Researcher: The target is Endonuclease III from Treponema pallidum, with the sequence: MRLLDSKGVHAVFEQLHAANPQPQGELHWRNTFTLLVAVLLSAQATDKSVNKATAALFDVADTPQAMLALGEERLCSYIRTINLYPTKARRIIALSAELIERFAAQVPCDAHALESLPGVGHKTANVVLNMGFGIPTIAVDTHILRTAPRIGLSSGRTPRAVERDLLVVTPREFRMHAHHWILLHGRYTCTARRPRCTECCLRDLCCKNNI

The starting minibinder is: SEREIRRLERRLRALKRQQAALQAEMQPVVRKMDAGYTRELARQVWRLFRRLSKVEDKIRETERRLRRARQ

Modelled complex:
């Protein structure tokens, strides 16, 4: 396992920035509550399938109280095409009730508070803090868990270890977008089975660990 | 049996009526909350949600029993 030095890490993020100056998540959302809902729906589902379902859903339920009033049965009808939708519907209804009871119907800007909500784990909390509140968190999904070590940004073998390494090594000016840059790179270029190294903008910088 | 299936179907209909009644009770409280959040409205919503959750648990159990009885 080889790691980039600080100059190499900086060069990687400069290349990612140049290739995509304003990386955006592919999930559609309208406010911090619909963001939280969209992220929960996206677990083990495609962003495309989530966006298709939430377009109509968010027209009728874009607040915790509106979601609770919609109810589990009607929510299921909107998200029926999404993997694991019955469990996800129950969690979203319970989550909405808890936001009302505990947080004045607002999504809290706090990692521990978010993680205390039904169905909200560490990765979900990090995504919401980053995208909804502008906190430079670096959530680690399967794409980043594969891609960051391959490049030489981390020697971690777990999402938490990779997250810790990325928070340490990522220059401050790149930290806000690091999650999206690495995620999108892993999703579309540094793929699991046949990474597209000949087309990779990082090929001259990359350590190519485990490739 | 046919008698067990009809009994479960009657129970399911009764539970669904309770669910609908609680949802209807929820609507005006949610509308008031849209006009302005208060702790009192939040407590009303929470109590209704707790009651609704219990009814929905019973609905899911009754549906499970119906699926088995219909096999």
């Amino acid at each position: 396992m080889r790691l980039l030095d600080s100059k190499g890490v900086h060069a990687v993020f400069e290349q990612l920035h140049a290739a995509n100056p304003q990386p955006q998540g592919e999930l559609h959302w309208r406010n911090t509550f619909t963001l939280l809902v969209a992220v929960l729906l996206s677990a083990q589902a495609t962003d495309k399938s989530v966006n298709k379902a939430t377009a109509a859903l968010f027209d009728v339920a874009d607040t915790p109280q509106a979601m609770l009033a919609l109810g589990e049965e009607r929510l299921c009808s909107y998200i029926r095409t999404i993997n694991l939708y019955p469990t996800k519907a129950r969690r979203i209804i319970a989550l909405s009730a808890e936001l009302i009871e505990r947080f004045a119907a607002q999504v809290p800007c706090d990692a521990h508070a978010l993680e205390s909500l039904p169905g909200v784990g560490h990765k979900t909390a990090n995504v919401v803090l980053n995208m909804g509140f502008g906190i430079p968190t670096i959530a680690v999904d399967t794409h980043i868990l594969r891609t960051a070590p391959r490049i030489g940004l981390s020697s971690g073998r777990t999402p938490r270890a990779v997250e810790r390494d990325l928070l340490v090594v990522t220059p401050r000016e790149f930290r806000m977008h690091a999650h999206h840059w690495i995620l999108l790179h892993g999703r579309y270029t540094c793929t699991a089975r046949r990474p597209r190294c000949t087309e990779c903008c990082l090929r001259d910088l990359c350590c190519k660990n485990n490739i | 049996s046919e008698r067990e299936i009809r009994r479960l179907e009657r129970r399911l209909r009764a539970l669904k009526r309770q669910q609908a009644a609680l949802q209807a009770e929820m609507q005006p409280v949610v509308r008031k909350m849209d006009a302005g959040y208060t702790r009192e409205l939040a407590r009303q919503v929470w109590r209704l949600f707790r009651r609704l959750s219990k009814v929905e648990d019973k609905i899911r159990e009754t549906e499970r029993r119906l699926r088995r009885a219909r096999q």

Modeller: All structures and binding outcomes here come from computation, not experiment.

Researcher: Is a binder with A42F and F49L an improvement over the starting design?

Modeller: No, it is predicted to be on par. In the binder's second helix, A42 originally rests against target I100, and F49 against L68, I93, A94 and A97. The edited binder docks elsewhere, with F42 against target D5, S6, V9 and V169, and L49 against R164, D165 and V168. The move brings no advantage, so the starting sequence remains the working design.

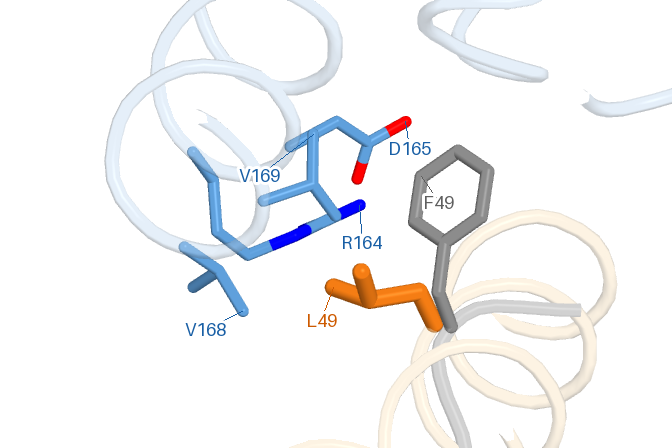
F49L near target R164, D165, V168 and V169, with the old binder laid onto the new pose, the old side chain gray, the new one orange and target residues blue. Dashes in these pictures mark polar contacts in a single prediction; the description keeps to bonds found in a majority of the models.

Researcher: If the binder carried V30I and M33T, would binding get stronger?

Modeller: No, it is predicted to weaken sharply. On the first helix, V30 sits against target Q65 and A69, while M33 reaches Q65 and I100. After the edits, no reliable pose emerges. Threonine may be too short and polar to replace methionine, or isoleucine may crowd its neighbours, but these effects cannot be separated. Both edits are dropped.

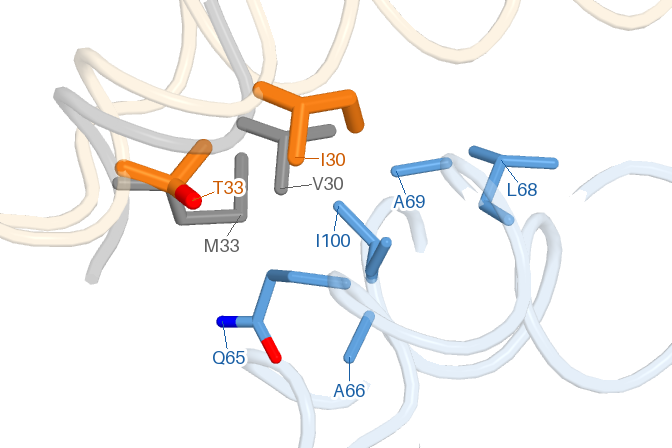
V30I and M33T with target Q65, A66, L68, A69 and I100.

Researcher: Could V45F boost binding?

Modeller: Yes, a slight boost is predicted. On the second helix, V45 meets only target I100, whereas phenylalanine also reaches Q65 and L68, plausibly burying more nonpolar surface. The pose shifts: binder M26 picks up target A69 and V30 trades A69 for A66, but Q27 loses its hydrogen bond to the target backbone and M33 leaves I100. V45F enters the working design.

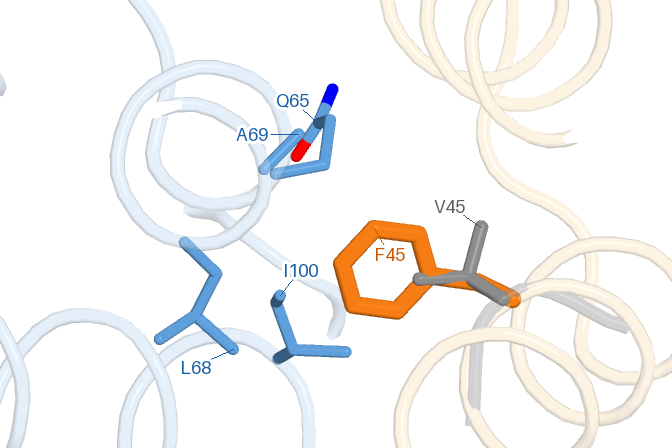
V45F with target Q65, L68, A69 and I100, the old binder overlaid on the new pose.

Researcher: Is the binder any worse after L22I and T62V, or any better?

Modeller: It is predicted to bind about the same. Neither position 22 in the first helix nor 62 in the second has a lasting contact with the target, before or after, which probably explains the indifference. Neither edit is kept.

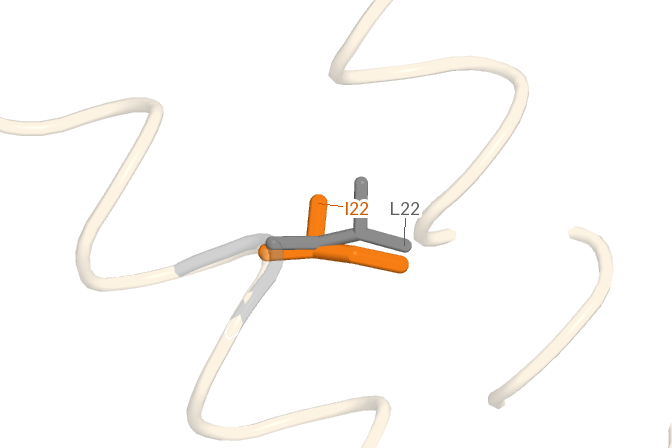
L22I, with no target residue near enough to draw.

Researcher: Does binding survive D34N and W46L intact?

Modeller: Yes, predicted binding is level, though the pose differs. On the first helix, D34 hydrogen-bonds to target T63 and Q65 and lies near the similarly charged D62; neutral N34 instead bonds to the backbone of E72 and E73. On the second helix, W46 covers target L68, A97 and I100, while L46 meets A94, A97 and E98. The working design is unchanged.

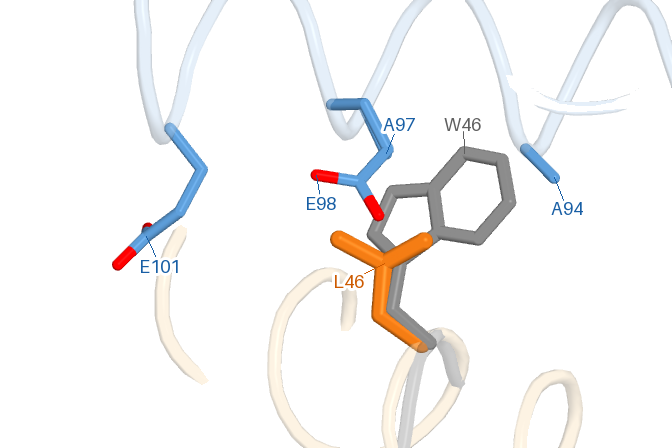
W46L with target A94, A97, E98 and E101, the old binder overlaid on the new pose.

Researcher: Would A21K with F45L be a gain or a loss?

Modeller: A predicted gain. Position 21, in the first helix, makes no persistent target contact either way. L45 keeps target Q65 and L68 but gives up I100. As the pose shifts, hydrogen bonds form from binder Q19 to target E73, Q23 to the L70 backbone, and Y37 to the I100 backbone. Binder D34 loses target T63 but also moves clear of D62. The smaller leucine may let the helices settle better, although this step does not isolate it. Both edits are kept.

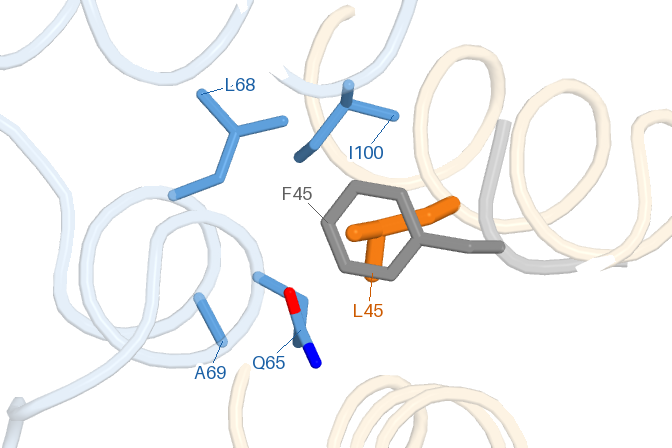
F45L with target Q65, L68, A69 and I100.

Researcher: Is the E63R variant an improvement over the working design?

Modeller: No, it is modelled as on par. Binder E63, on the second helix, sits near the negative target E73, and arginine turns that into a salt bridge. The chemistry looks favorable, so the contacts alone do not explain the level result. The edit is set aside.

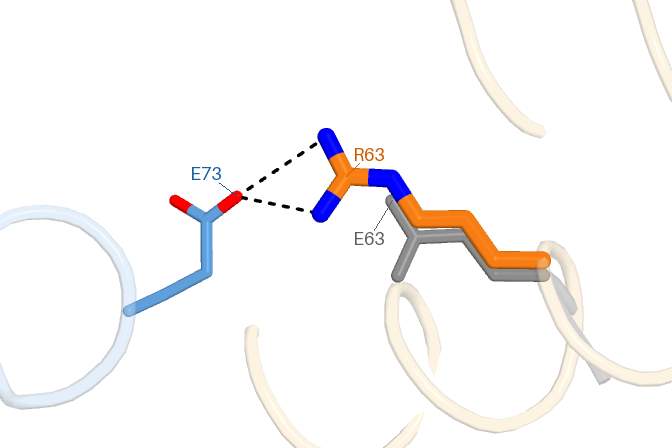
E63R with target E73.

Researcher: With R39K, would binding get stronger?

Modeller: No, it is expected to stay about the same. R39, in the binder's second helix, only grazes target E101. Lysine keeps the positive charge without holding a contact, so there seems little to lose. R39 stays.

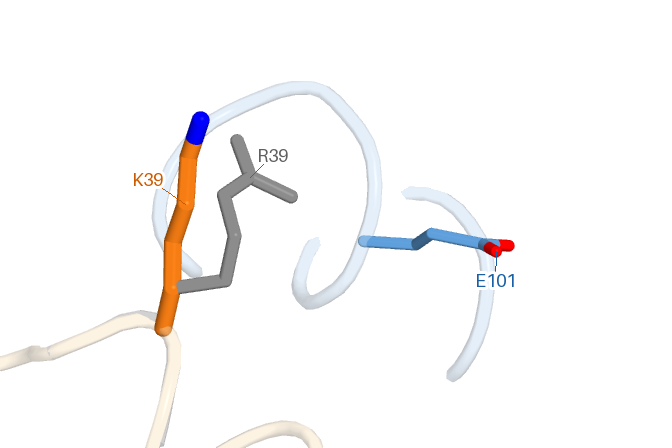
R39K with target E101.

Researcher: Could W46L and E63R together boost binding?

Modeller: Yes, predicted binding improves. In the working design, W46 just brushes target A97, whereas L46 nestles against A97, I100 and E101. R63 again forms its salt bridge with target E73. Binder Q23 adds a hydrogen bond to the target's A69 backbone, and M26 gains L68 as L45 leaves it.

Since E63R alone is level on this same design, the leucine's fit probably matters, perhaps in cooperation with the arginine. Context seems important, because W46L brings no gain alongside D34N in the earlier F45 design. Both edits join the working design.

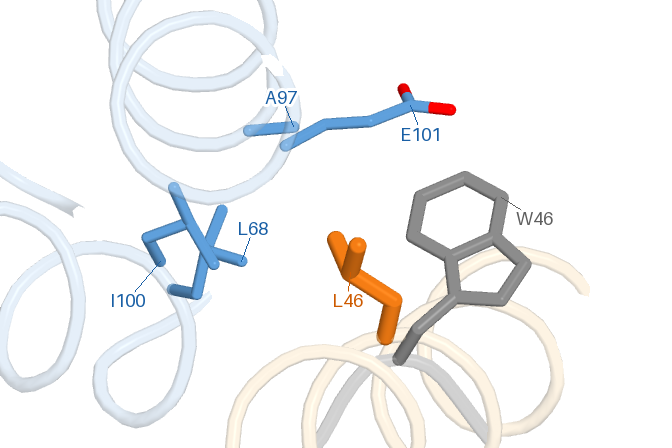
W46L with target L68, A97, I100 and E101.

Researcher: Is the binder worse or better after Q23V and Y37I?

Modeller: It is predicted to bind far worse. Q23, on the first helix, hydrogen-bonds to the target backbone at A69 and L70; valine's side chain cannot, and only skims A69. In the loop between the helices, I37 keeps tyrosine's contacts with target A104 and A105 but loses both packing and hydrogen bonding at I100. The salt bridge from binder R60 to target E72 also goes. Either edit could be responsible, and both are dropped.

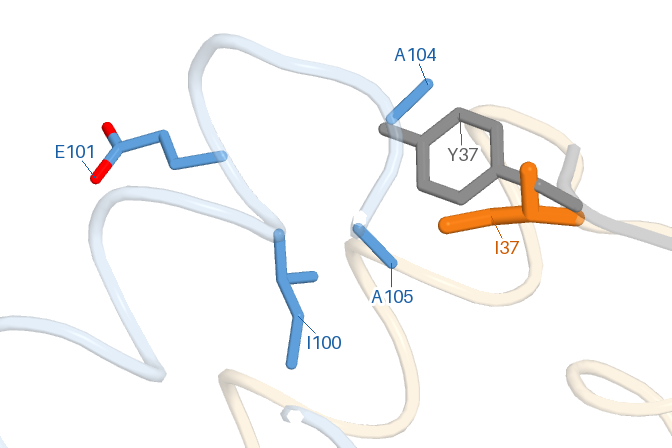
Y37I with target I100, E101, A104 and A105.

Researcher: Does binding come through P28K and Y37S intact?

Modeller: No, it weakens greatly in the prediction. Small S37 loses tyrosine's hold on target I100 and A105 and scarcely reaches A104. Position 28 has no stable target contact as either residue, but replacing a proline could alter the shape of the first helix. This step alone cannot apportion the loss. Neither edit is kept.

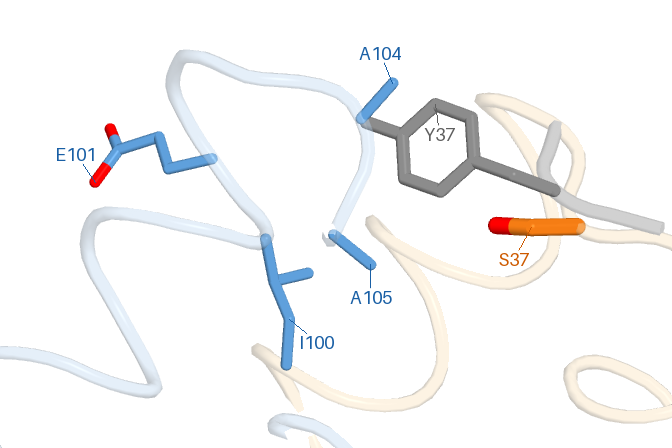
Y37S, from the pair with P28K, with target I100, E101, A104 and A105.

Researcher: Would D34H with Y37F be a gain or a loss?

Modeller: A large predicted loss. H34 bonds to target T63 instead of Q65. F37, lacking tyrosine's hydroxyl, retains target A104 and A105 but loses I100. Along the first helix, K16 loses its salt bridge to target E73, Q23 its bond to A69, and V30 its contact with A66. A new salt bridge from binder R50 to target E101 apparently cannot compensate. The pair is discarded.

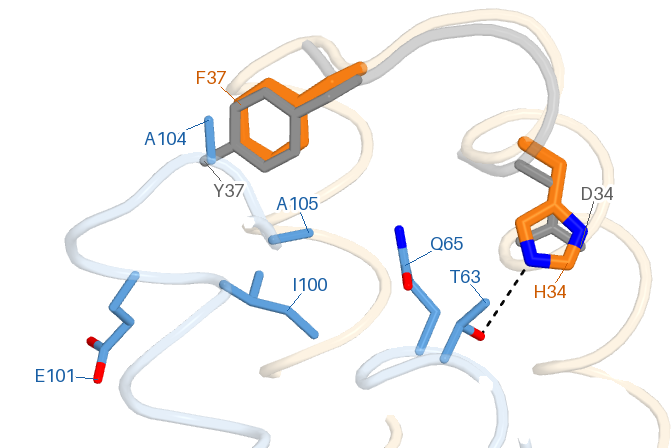
Y37F and D34H with target T63, Q65, I100, E101, A104 and A105.

Researcher: Is Y37S alone an improvement over the working design?

Modeller: No, its computed binding is on par. Serine gives up the packing and backbone hydrogen bond at target I100 and only brushes A104 and A105, so tyrosine's contacts appear dispensable here. That points to P28K, alone or combined with serine, as the trouble in that earlier pair. It also casts suspicion on Q23V and D34H, though isoleucine and phenylalanine at 37 need not behave like serine. Y37 stays.

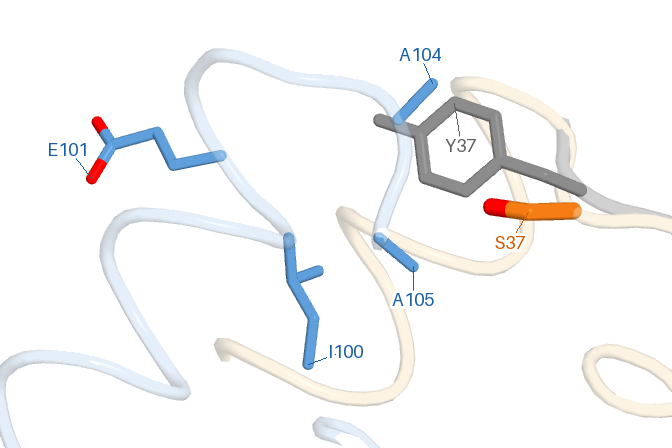
Y37S with target I100, E101, A104 and A105.

Researcher: If the binder carried E25K and F49H, would it bind more strongly?

Modeller: No, predicted binding stays about the same. Position 25, on the first helix, holds no target contact with either charge. F49 lies against target L68 and I93, and the more polar histidine keeps only L68. Binder L45 regains L68, which may offset that. Neither edit is carried forward.

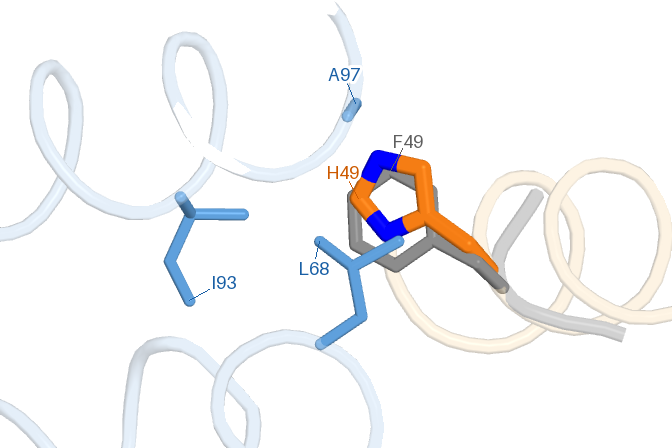
F49H with target L68, I93 and A97.

Researcher: Could D34N by itself boost binding?

Modeller: No, binding is expected to stay level. Aspartate and asparagine are similar in size and both hydrogen-bond to target Q65, suggesting that the negative charge is unnecessary. The working design keeps D34.

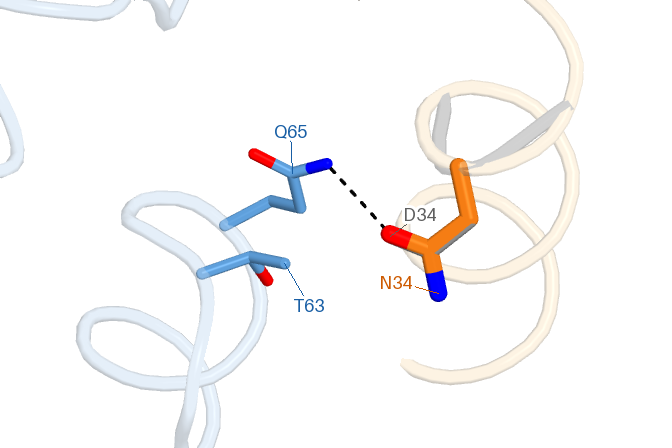
D34N with target T63 and Q65.

Researcher: Does the binder fare worse or better after A42I and L46T?

Modeller: Far worse, by prediction. Beforehand, A42 lightly touches target I100, and L46 lies against A97, I100 and E101. Afterwards the binder cannot be placed with confidence. Threonine may spoil the nonpolar contact, isoleucine may be too bulky, and both branch near the backbone, which tends to suit helices less well. The cause is unresolved, and both edits are dropped.

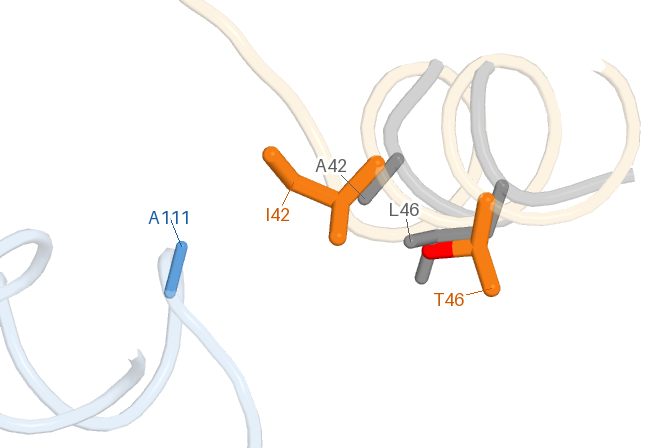
L46T and A42I with target A111, the old binder overlaid on the new pose.

Researcher: Which design comes out best overall?

Modeller: The one carrying A21K, V45L, W46L and E63R. It has a confidently modelled interface and is predicted to bind far better than the start. Its sequence is: SEREIRRLERRLRALKRQQAKLQAEMQPVVRKMDAGYTRELARQLLRLFRRLSKVEDKIRETRRRLRRARQ

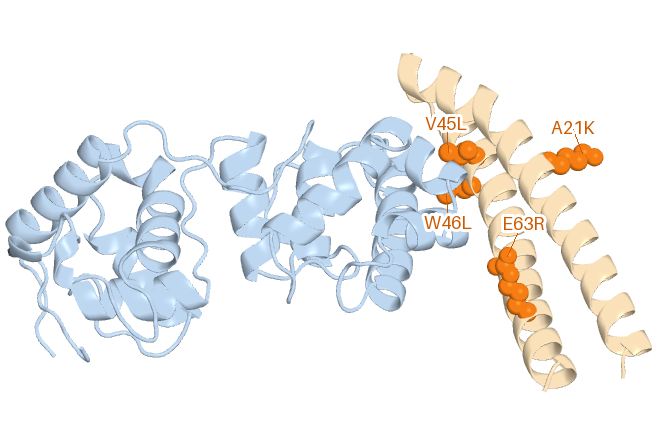
The whole final complex, with the target pale blue, the binder pale orange and side chains that differ from the start as orange spheres.

Researcher: What does this target want from a binder?

Modeller: The predictions favor a nonpolar centre with polar contacts around it. Binder M26, V30 and M33 cover target Q65, A66, L68, A69 and I100. On the second helix, medium-sized leucines at 45 and 46 suit the best pose, meeting target Q65 and the patch of A97, I100 and E101, respectively. Binder F49 covers target L68 and I93, though histidine is tolerated alongside E25K.

Around that centre, the favored design has Q23 bonding to the target backbone, and aspartate or asparagine at 34 bonding to target Q65. Binder K16, Q19 and R63 engage target E73, R60 pairs with E72, and E56 bonds to the backbone of both glutamates. Positive side chains suit this acidic edge, although adding R63 alone gives no predicted gain. Loop position 37 accepts tyrosine or serine.

The predictions argue against V30I with M33T and A42I with L46T, both of which put threonine into the nonpolar centre. They also disfavor Q23V with Y37I, D34H with Y37F, and P28K with Y37S. That last pair suggests keeping the proline, even though it makes no steady contact with the target.